The target is a probable redox protein of the C_GCAxxG_C_C family, from Bacillota.

Target sequence: MSKDALQVVALHSEGGINCSQAMLSVYGKYFGMPKELAIKVAAAFGGGMGGMGKTCGAVTGAFLVLGLTYEIGNPQSRSEIYGLVKEFTKRFIDLHGSISCTELLGYDMSTEEGMKTIKEKGLTKNICPGLDQSAAEILEELLAGKL

Starting nanobody, numbered sequentially along the chain: EVQLQASGGGLVQAGGSLRLSCAASGRTDDIFLVAWFRQAPGKEREFVTAINWNLGFTSYTDSVKGRFTISRDNAKNTVYLEMNSLKPEDTAVYYCATIEAGKPYRIIDPESYDYWGQGTQVTVSS

Every structure here, and every gain, loss or tie, is a computed prediction rather than a measurement.

## A larger ring in CDR1

What does F32W do, when the binder's Phe32 rests against the target's Leu104, Leu105 and Gly106? Predicted affinity decreases sharply, and the starting design remains the incumbent, the best so far. The variant cannot be placed reliably on the target, perhaps because the larger indole fits poorly at the end of this helix.

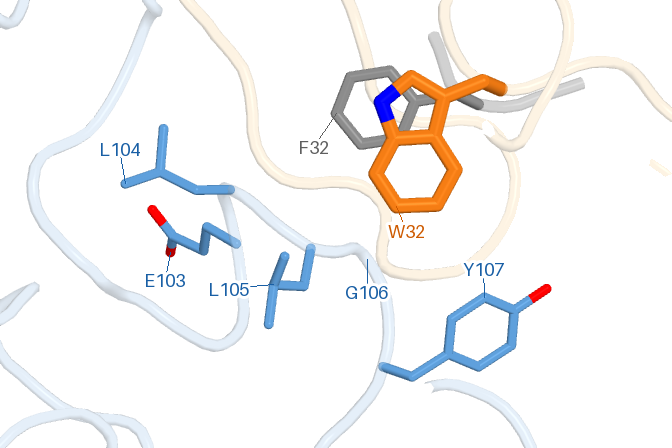
F32W, with the old side chain in gray, the new one in orange and target residues Glu103 to Tyr107 in blue. In every panel, a dashed line is a polar contact in that particular model; a bond that most other predictions lack is treated as absent in the text.

## Two serines

The binder's Phe57, in CDR2, lies against target Glu103, while Glu111 in CDR3 has no lasting partner. How do F57S and E111S fare together? The variant scores above the starting design and becomes the incumbent.

Ser57 still meets Glu103, whose backbone now hydrogen-bonds with binder Asn52, and binder Leu55 also settles against that glutamate. A smaller side chain may let CDR2 sit closer, though neither substitution can be credited alone.

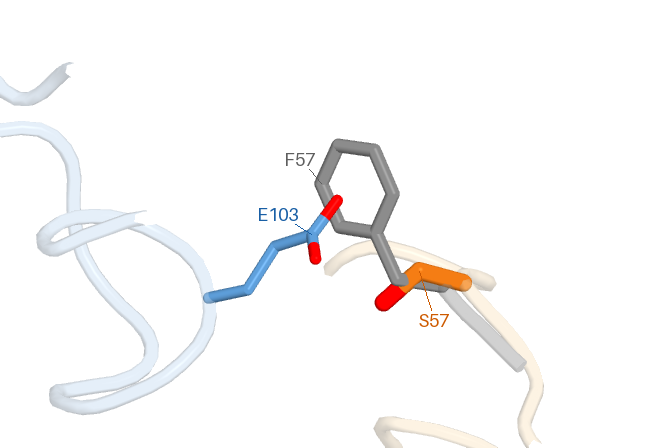
F57S beside the target's Glu103.

## Arginine at 59

Can S59R make more of a CDR2 serine that only grazes the target's Gly97? Predicted affinity decreases, so Ser59 stays.

Arg59 reaches target Ile93 and forms a salt bridge with Asp94. However, the binder's framework Asp62 loses its bridge to Lys90, and its Ile108 leaves target Leu95. The new charge pair seems to cost more than it brings.

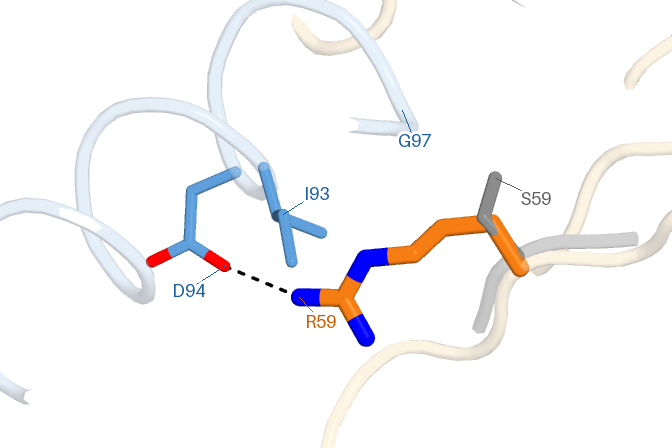
S59R with target residues Ile93, Asp94 and Gly97.

## An amide at 55

In CDR2, Leu55 covers the target's Thr102, Glu103 and Gly106. What if L55N makes it polar? The variant is expected to be a much weaker binder and is dropped. No dependable bound arrangement emerges. Asparagine is close to leucine in shape, but its amide is costly to take out of water, which suggests that this spot prefers a nonpolar partner.

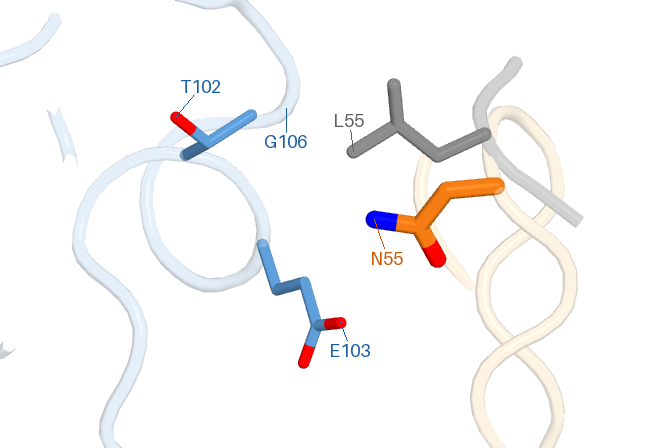
L55N with the target's Thr102, Glu103 and Gly106.

## Changing CDR1 and CDR2 together

What happens when F32W is paired with N54T? In the incumbent, Phe32 touches target Leu104 and Gly106, and Asn54 hydrogen-bonds to target Tyr107. The pair scores far below the incumbent and is discarded, with no trustworthy complex to inspect. F32W alone was already damaging, so this says little about threonine at 54.

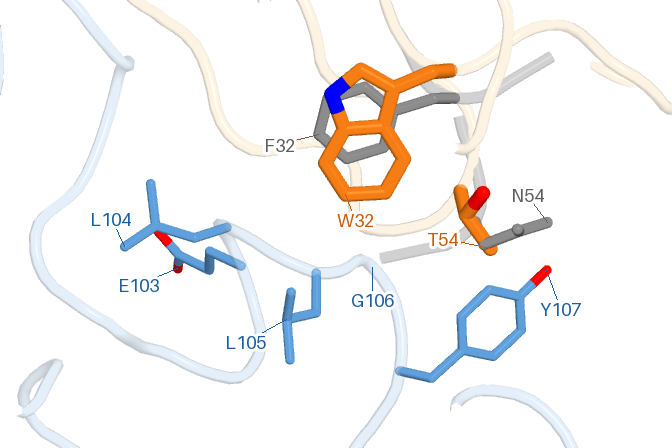
F32W and N54T alongside target residues Glu103 to Tyr107.

## Neighbors in CDR3

The binder's Lys103 brushes target Asn126 and Ile127, and its Pro104 just reaches Asn126. Do K103Y and P104G make a difference? Predicted affinity is essentially unchanged, and the incumbent stays.

Tyr103 leans on Asn126, and Gly104, which has the backbone NH that proline lacks, makes a main-chain hydrogen bond with the same residue. Binder Phe32 trades Leu104 for Ile127, and binder Asn54 gains contacts with Gly106 and Tyr107. These gains may be offset by the loss of two links, from binder Asp30 to target Lys121 and from binder Asn52 to target Glu103.

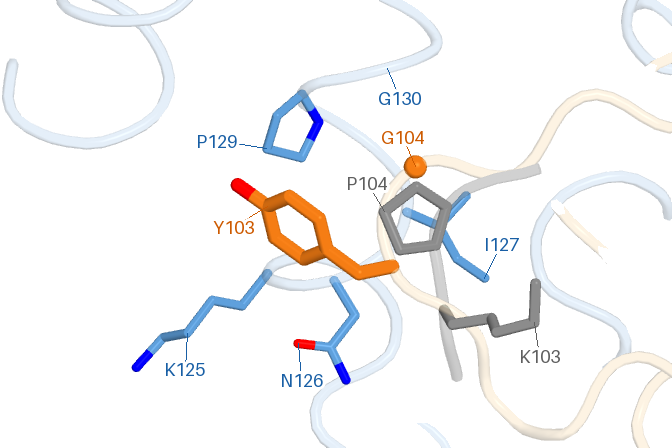
K103Y and P104G near the target's Lys125, Asn126, Ile127, Pro129 and Gly130.

## Two leucines

How does CDR3 respond to G102L with Y105L? The backbone of its Gly102 hydrogen-bonds to target Asn126. Its Tyr105 sits against target His96 and Ile127, with hydrogen bonds to His96 and the Leu104 backbone.

Predicted affinity decreases steeply, and neither substitution is kept. The binding mode becomes uncertain. Losing the well-connected tyrosine is a plausible cause, since leucine has neither its ring nor its hydroxyl, but the two effects are not separated here.

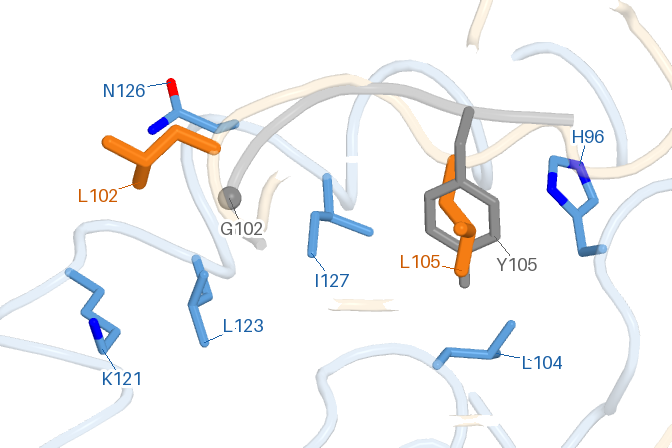
G102L and Y105L among target residues including His96, Leu104, Asn126 and Ile127.

## Isoleucine at 102

What about G102I alone, replacing the glycine whose backbone bonds to target Asn126? This variant is expected to be a much stronger binder and takes over as the incumbent.

Ile102 itself only skims Asn126, and the hydrogen bond is gone. Elsewhere, binder Phe32 leaves Leu104 and gains Leu123 and Ile127, binder Asn54 moves its hydrogen bond from Tyr107 to the Gly106 backbone, and binder Asp30 loses its salt bridge with Lys121. A β-branched residue may restrict CDR3 in a way that improves hydrophobic packing nearby, but its own contacts do not explain the gain.

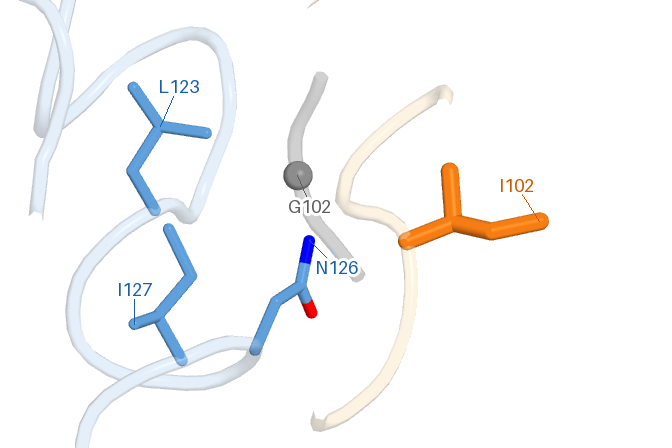
G102I with the target's Leu123, Asn126 and Ile127.

## Asparagine at 55 in a new setting

With Ile102 in place, the binder's Leu55 touches target Thr102 and Gly106. How does L55N do now? It scores far below the incumbent and is set aside, again without a convincing pose. The same result in two backgrounds strengthens the case for a hydrophobic side chain here.

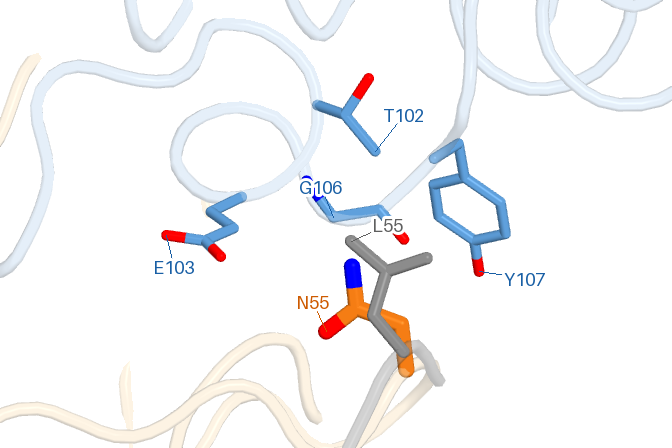
L55N near target residues Thr102, Glu103, Gly106 and Tyr107.

## Lysine at 52

Asn52 in CDR2 makes only glancing contact with the target's Glu103 and Gly106. What comes of N52K, which puts a positive charge near that glutamate? Predicted affinity decreases greatly, so Asn52 is retained.

Lys52 hydrogen-bonds to the Glu103 backbone without forming a salt bridge. Binder Ser59 swaps packing for a hydrogen bond at target Gly97, and binder Phe32 loses Leu123. A long, charged side chain with no countercharge may be hard to accommodate here.

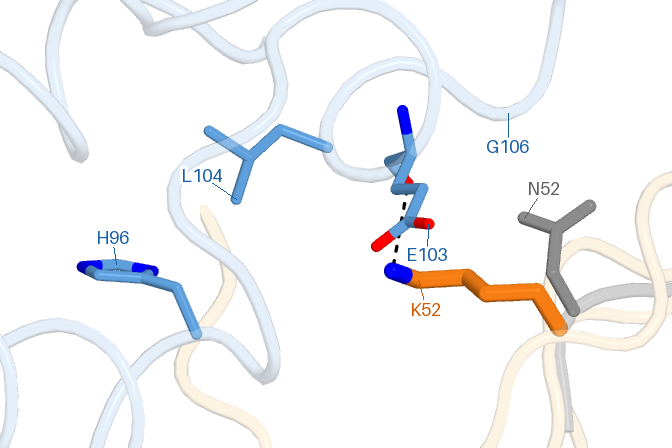
N52K with the target's His96, Glu103, Leu104 and Gly106.

## Tryptophan among new neighbors

The binder's Phe32 now nestles against target Leu105, Gly106, Leu123 and Ile127. Does F32W suit these surroundings? The variant is expected to be a far weaker binder, and the incumbent holds.

Trp32 contacts Leu104, Leu105 and Ile127 and hydrogen-bonds to the Leu105 backbone, but gives up Gly106 and Leu123. The added bond apparently cannot make up for a poorer match in shape.

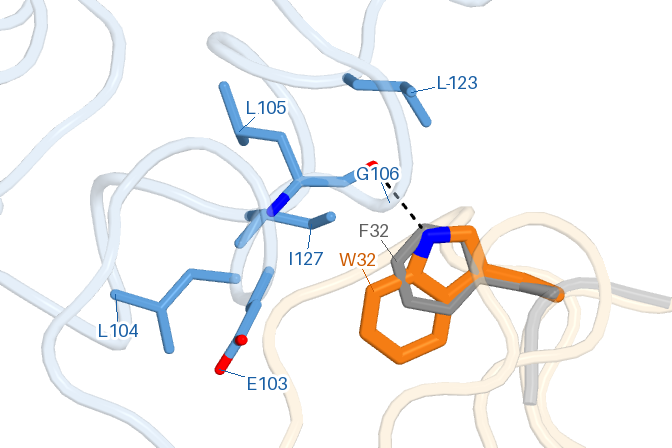
F32W amid target residues Glu103 to Gly106, Leu123 and Ile127.

## Valine at 101

In CDR3, Ala101 touches target Ile127 and bonds through its backbone to Asn126. What does the extra bulk of A101V bring? The variant scores about level with the incumbent and is not carried forward.

Val101 has no persistent target contact. Binder Ile102 picks up Leu123 and Ile127 and the Asp30 salt bridge returns, while binder Phe32 and Pro104 lose Leu123 and Gly130, respectively. The contacts seem to be redistributed with no net benefit.

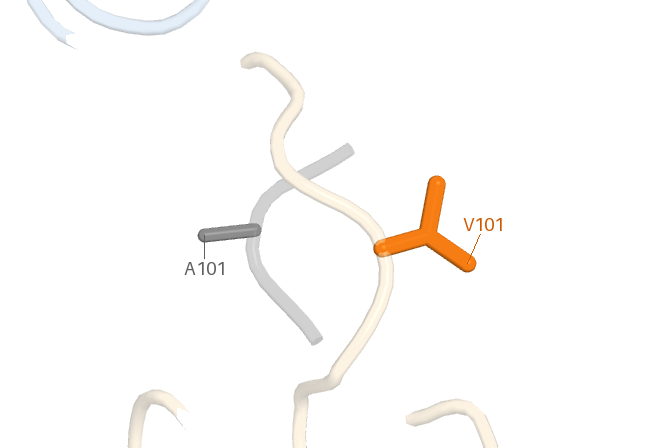
A101V, with the old binder laid onto the new pose and no target residue close enough to draw.

## Polar residues at 32 and 59

What follows from combining F32S with S59Q? The binder's Phe32 lies against target Leu105, Gly106, Leu123 and Ile127, and its Ser59 against Gly97. Predicted affinity decreases by a wide margin, and both substitutions are rejected. The model finds no reliable placement. Stripping the ring from a hydrophobic patch is a likely cause, although Gln59 may contribute.

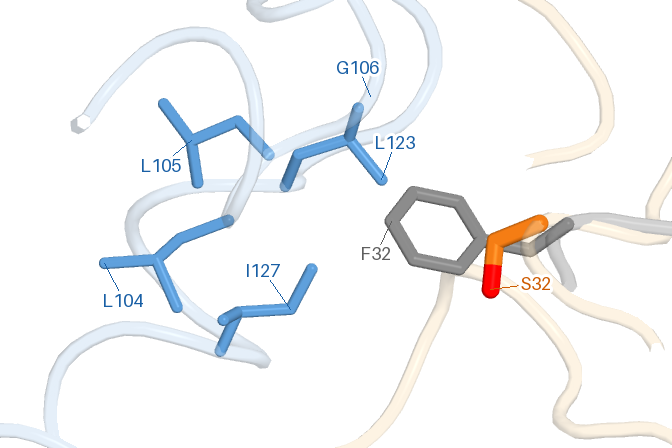
F32S with the target's Leu104, Leu105, Gly106, Leu123 and Ile127.

## Tryptophan at 106

Arg106 in CDR3 rests on target Leu95, hydrogen-bonds to Ser134 and forms a salt bridge with Glu137. What happens when R106W trades its charge for an aromatic ring? Predicted affinity increases, making this variant the incumbent.

Trp106 gives up the salt bridge but keeps the Leu95 contact and a bond to Ser134. It also spreads over target His96, Gly130 and Gln133 and hydrogen-bonds to His96. The broad, rigid indole probably fills the space between these helices better than a flexible arginine.

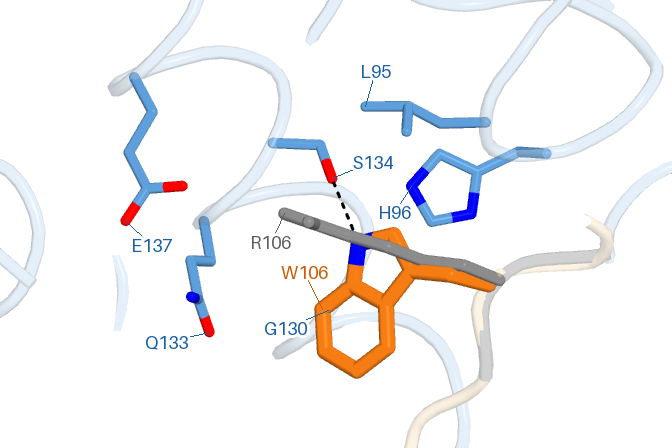
R106W with target residues Leu95, His96, Gly130, Gln133, Ser134 and Glu137.

## A branched side chain at 32

Can F32I stand in for the binder's ring against target Leu105, Gly106, Leu123 and Ile127? The variant scores below the incumbent, so phenylalanine stays.

Of those partners Ile32 keeps only Leu123, and it adds Tyr107. Binder Asp30 regains Lys121, Leu55 regains Glu103, and Asn54 shifts its hydrogen bond from Gly106 to Tyr107. Being hydrophobic appears insufficient without the reach and flat shape of the phenyl ring.

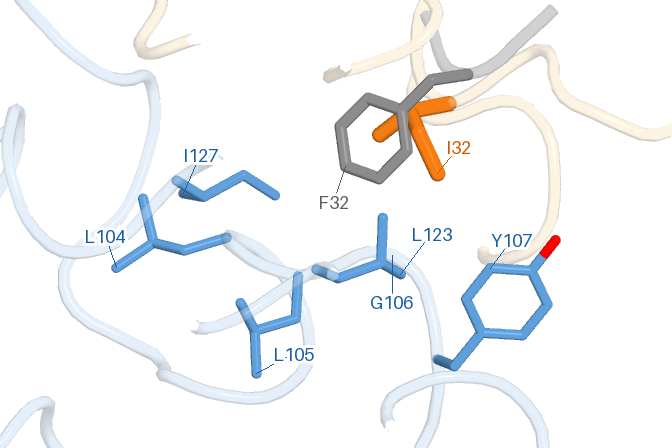
F32I beside the target's Leu104 to Tyr107, Leu123 and Ile127.

## Threonine and lysine in CDR2

The binder's Leu55 meets target Thr102 and Gly106, and its Ser57 meets Glu103. How do L55T and S57K perform together? The variant is expected to be a weaker binder and is not adopted.

Thr55 touches Glu103 and Gly106 and hydrogen-bonds to the glutamate, but loses Thr102. Lys57 lies against Glu103 without a salt bridge. Binder Phe32 also loses Leu123, and Asn54 switches its bond to Tyr107. Reduced nonpolar coverage at 55 would fit the L55N results, though the lysine may share responsibility.

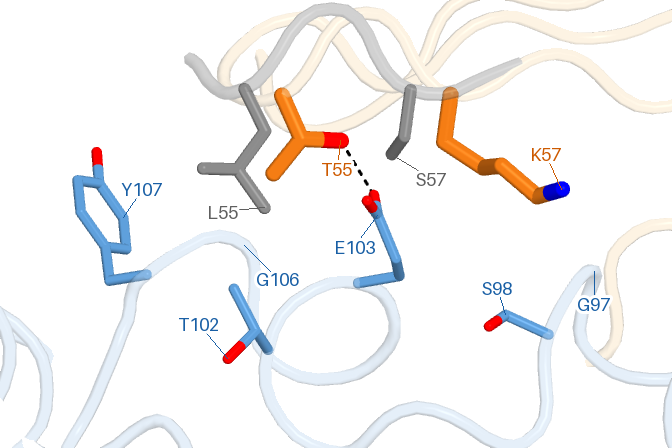
L55T and S57K near target residues including Thr102, Glu103, Gly106 and Tyr107.

## What the target asks of a binder

The best design overall carries F57S, G102I, R106W and E111S. It is expected to be a much stronger binder than the starting nanobody, and its interface is modelled with confidence.

Final sequence: EVQLQASGGGLVQAGGSLRLSCAASGRTDDIFLVAWFRQAPGKEREFVTAINWNLGSTSYTDSVKGRFTISRDNAKNTVYLEMNSLKPEDTAVYYCATIEAIKPYWIIDPSSYDYWGQGTQVTVSS

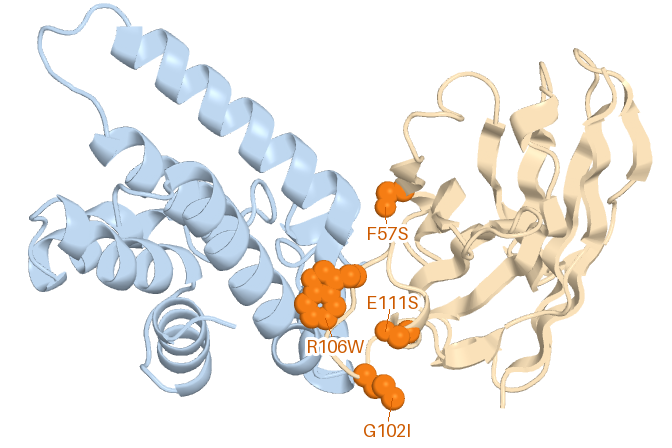
The whole final complex, with the target in pale blue, the binder in pale orange and side chains that differ from the start as orange spheres.

The predictions favor closely fitted hydrophobic side chains, supported by hydrogen bonds to the target's backbone. At binder position 32 they prefer phenylalanine, facing target Leu105, Gly106, Leu123 and Ile127, over both tryptophan and isoleucine. In CDR2 they favor Leu55 over target Thr102 and Gly106, with Asn54 bonding to the Gly106 backbone and compact polar residues at 52, 57 and 59. The support for Ser57 comes jointly with Ser111.

In CDR3, the preferred residues are isoleucine at 102, perhaps for loop shape, and aromatics at 105 and 106. Tyr105 links target His96, Leu104 and Ile127, while Trp106 spans from Leu95 and His96 to Gln133 and Ser134. The binder's Ile107 and Ile108 add contacts around Leu95 and His96, and its Asp62 pairs with Lys90, though none of these three was varied.

The predictions argue against reshaping position 32, making 55 polar, or placing long cationic side chains at 52 and 59. They favor preserving the packing across all three loops over adding an isolated hydrogen bond or salt bridge.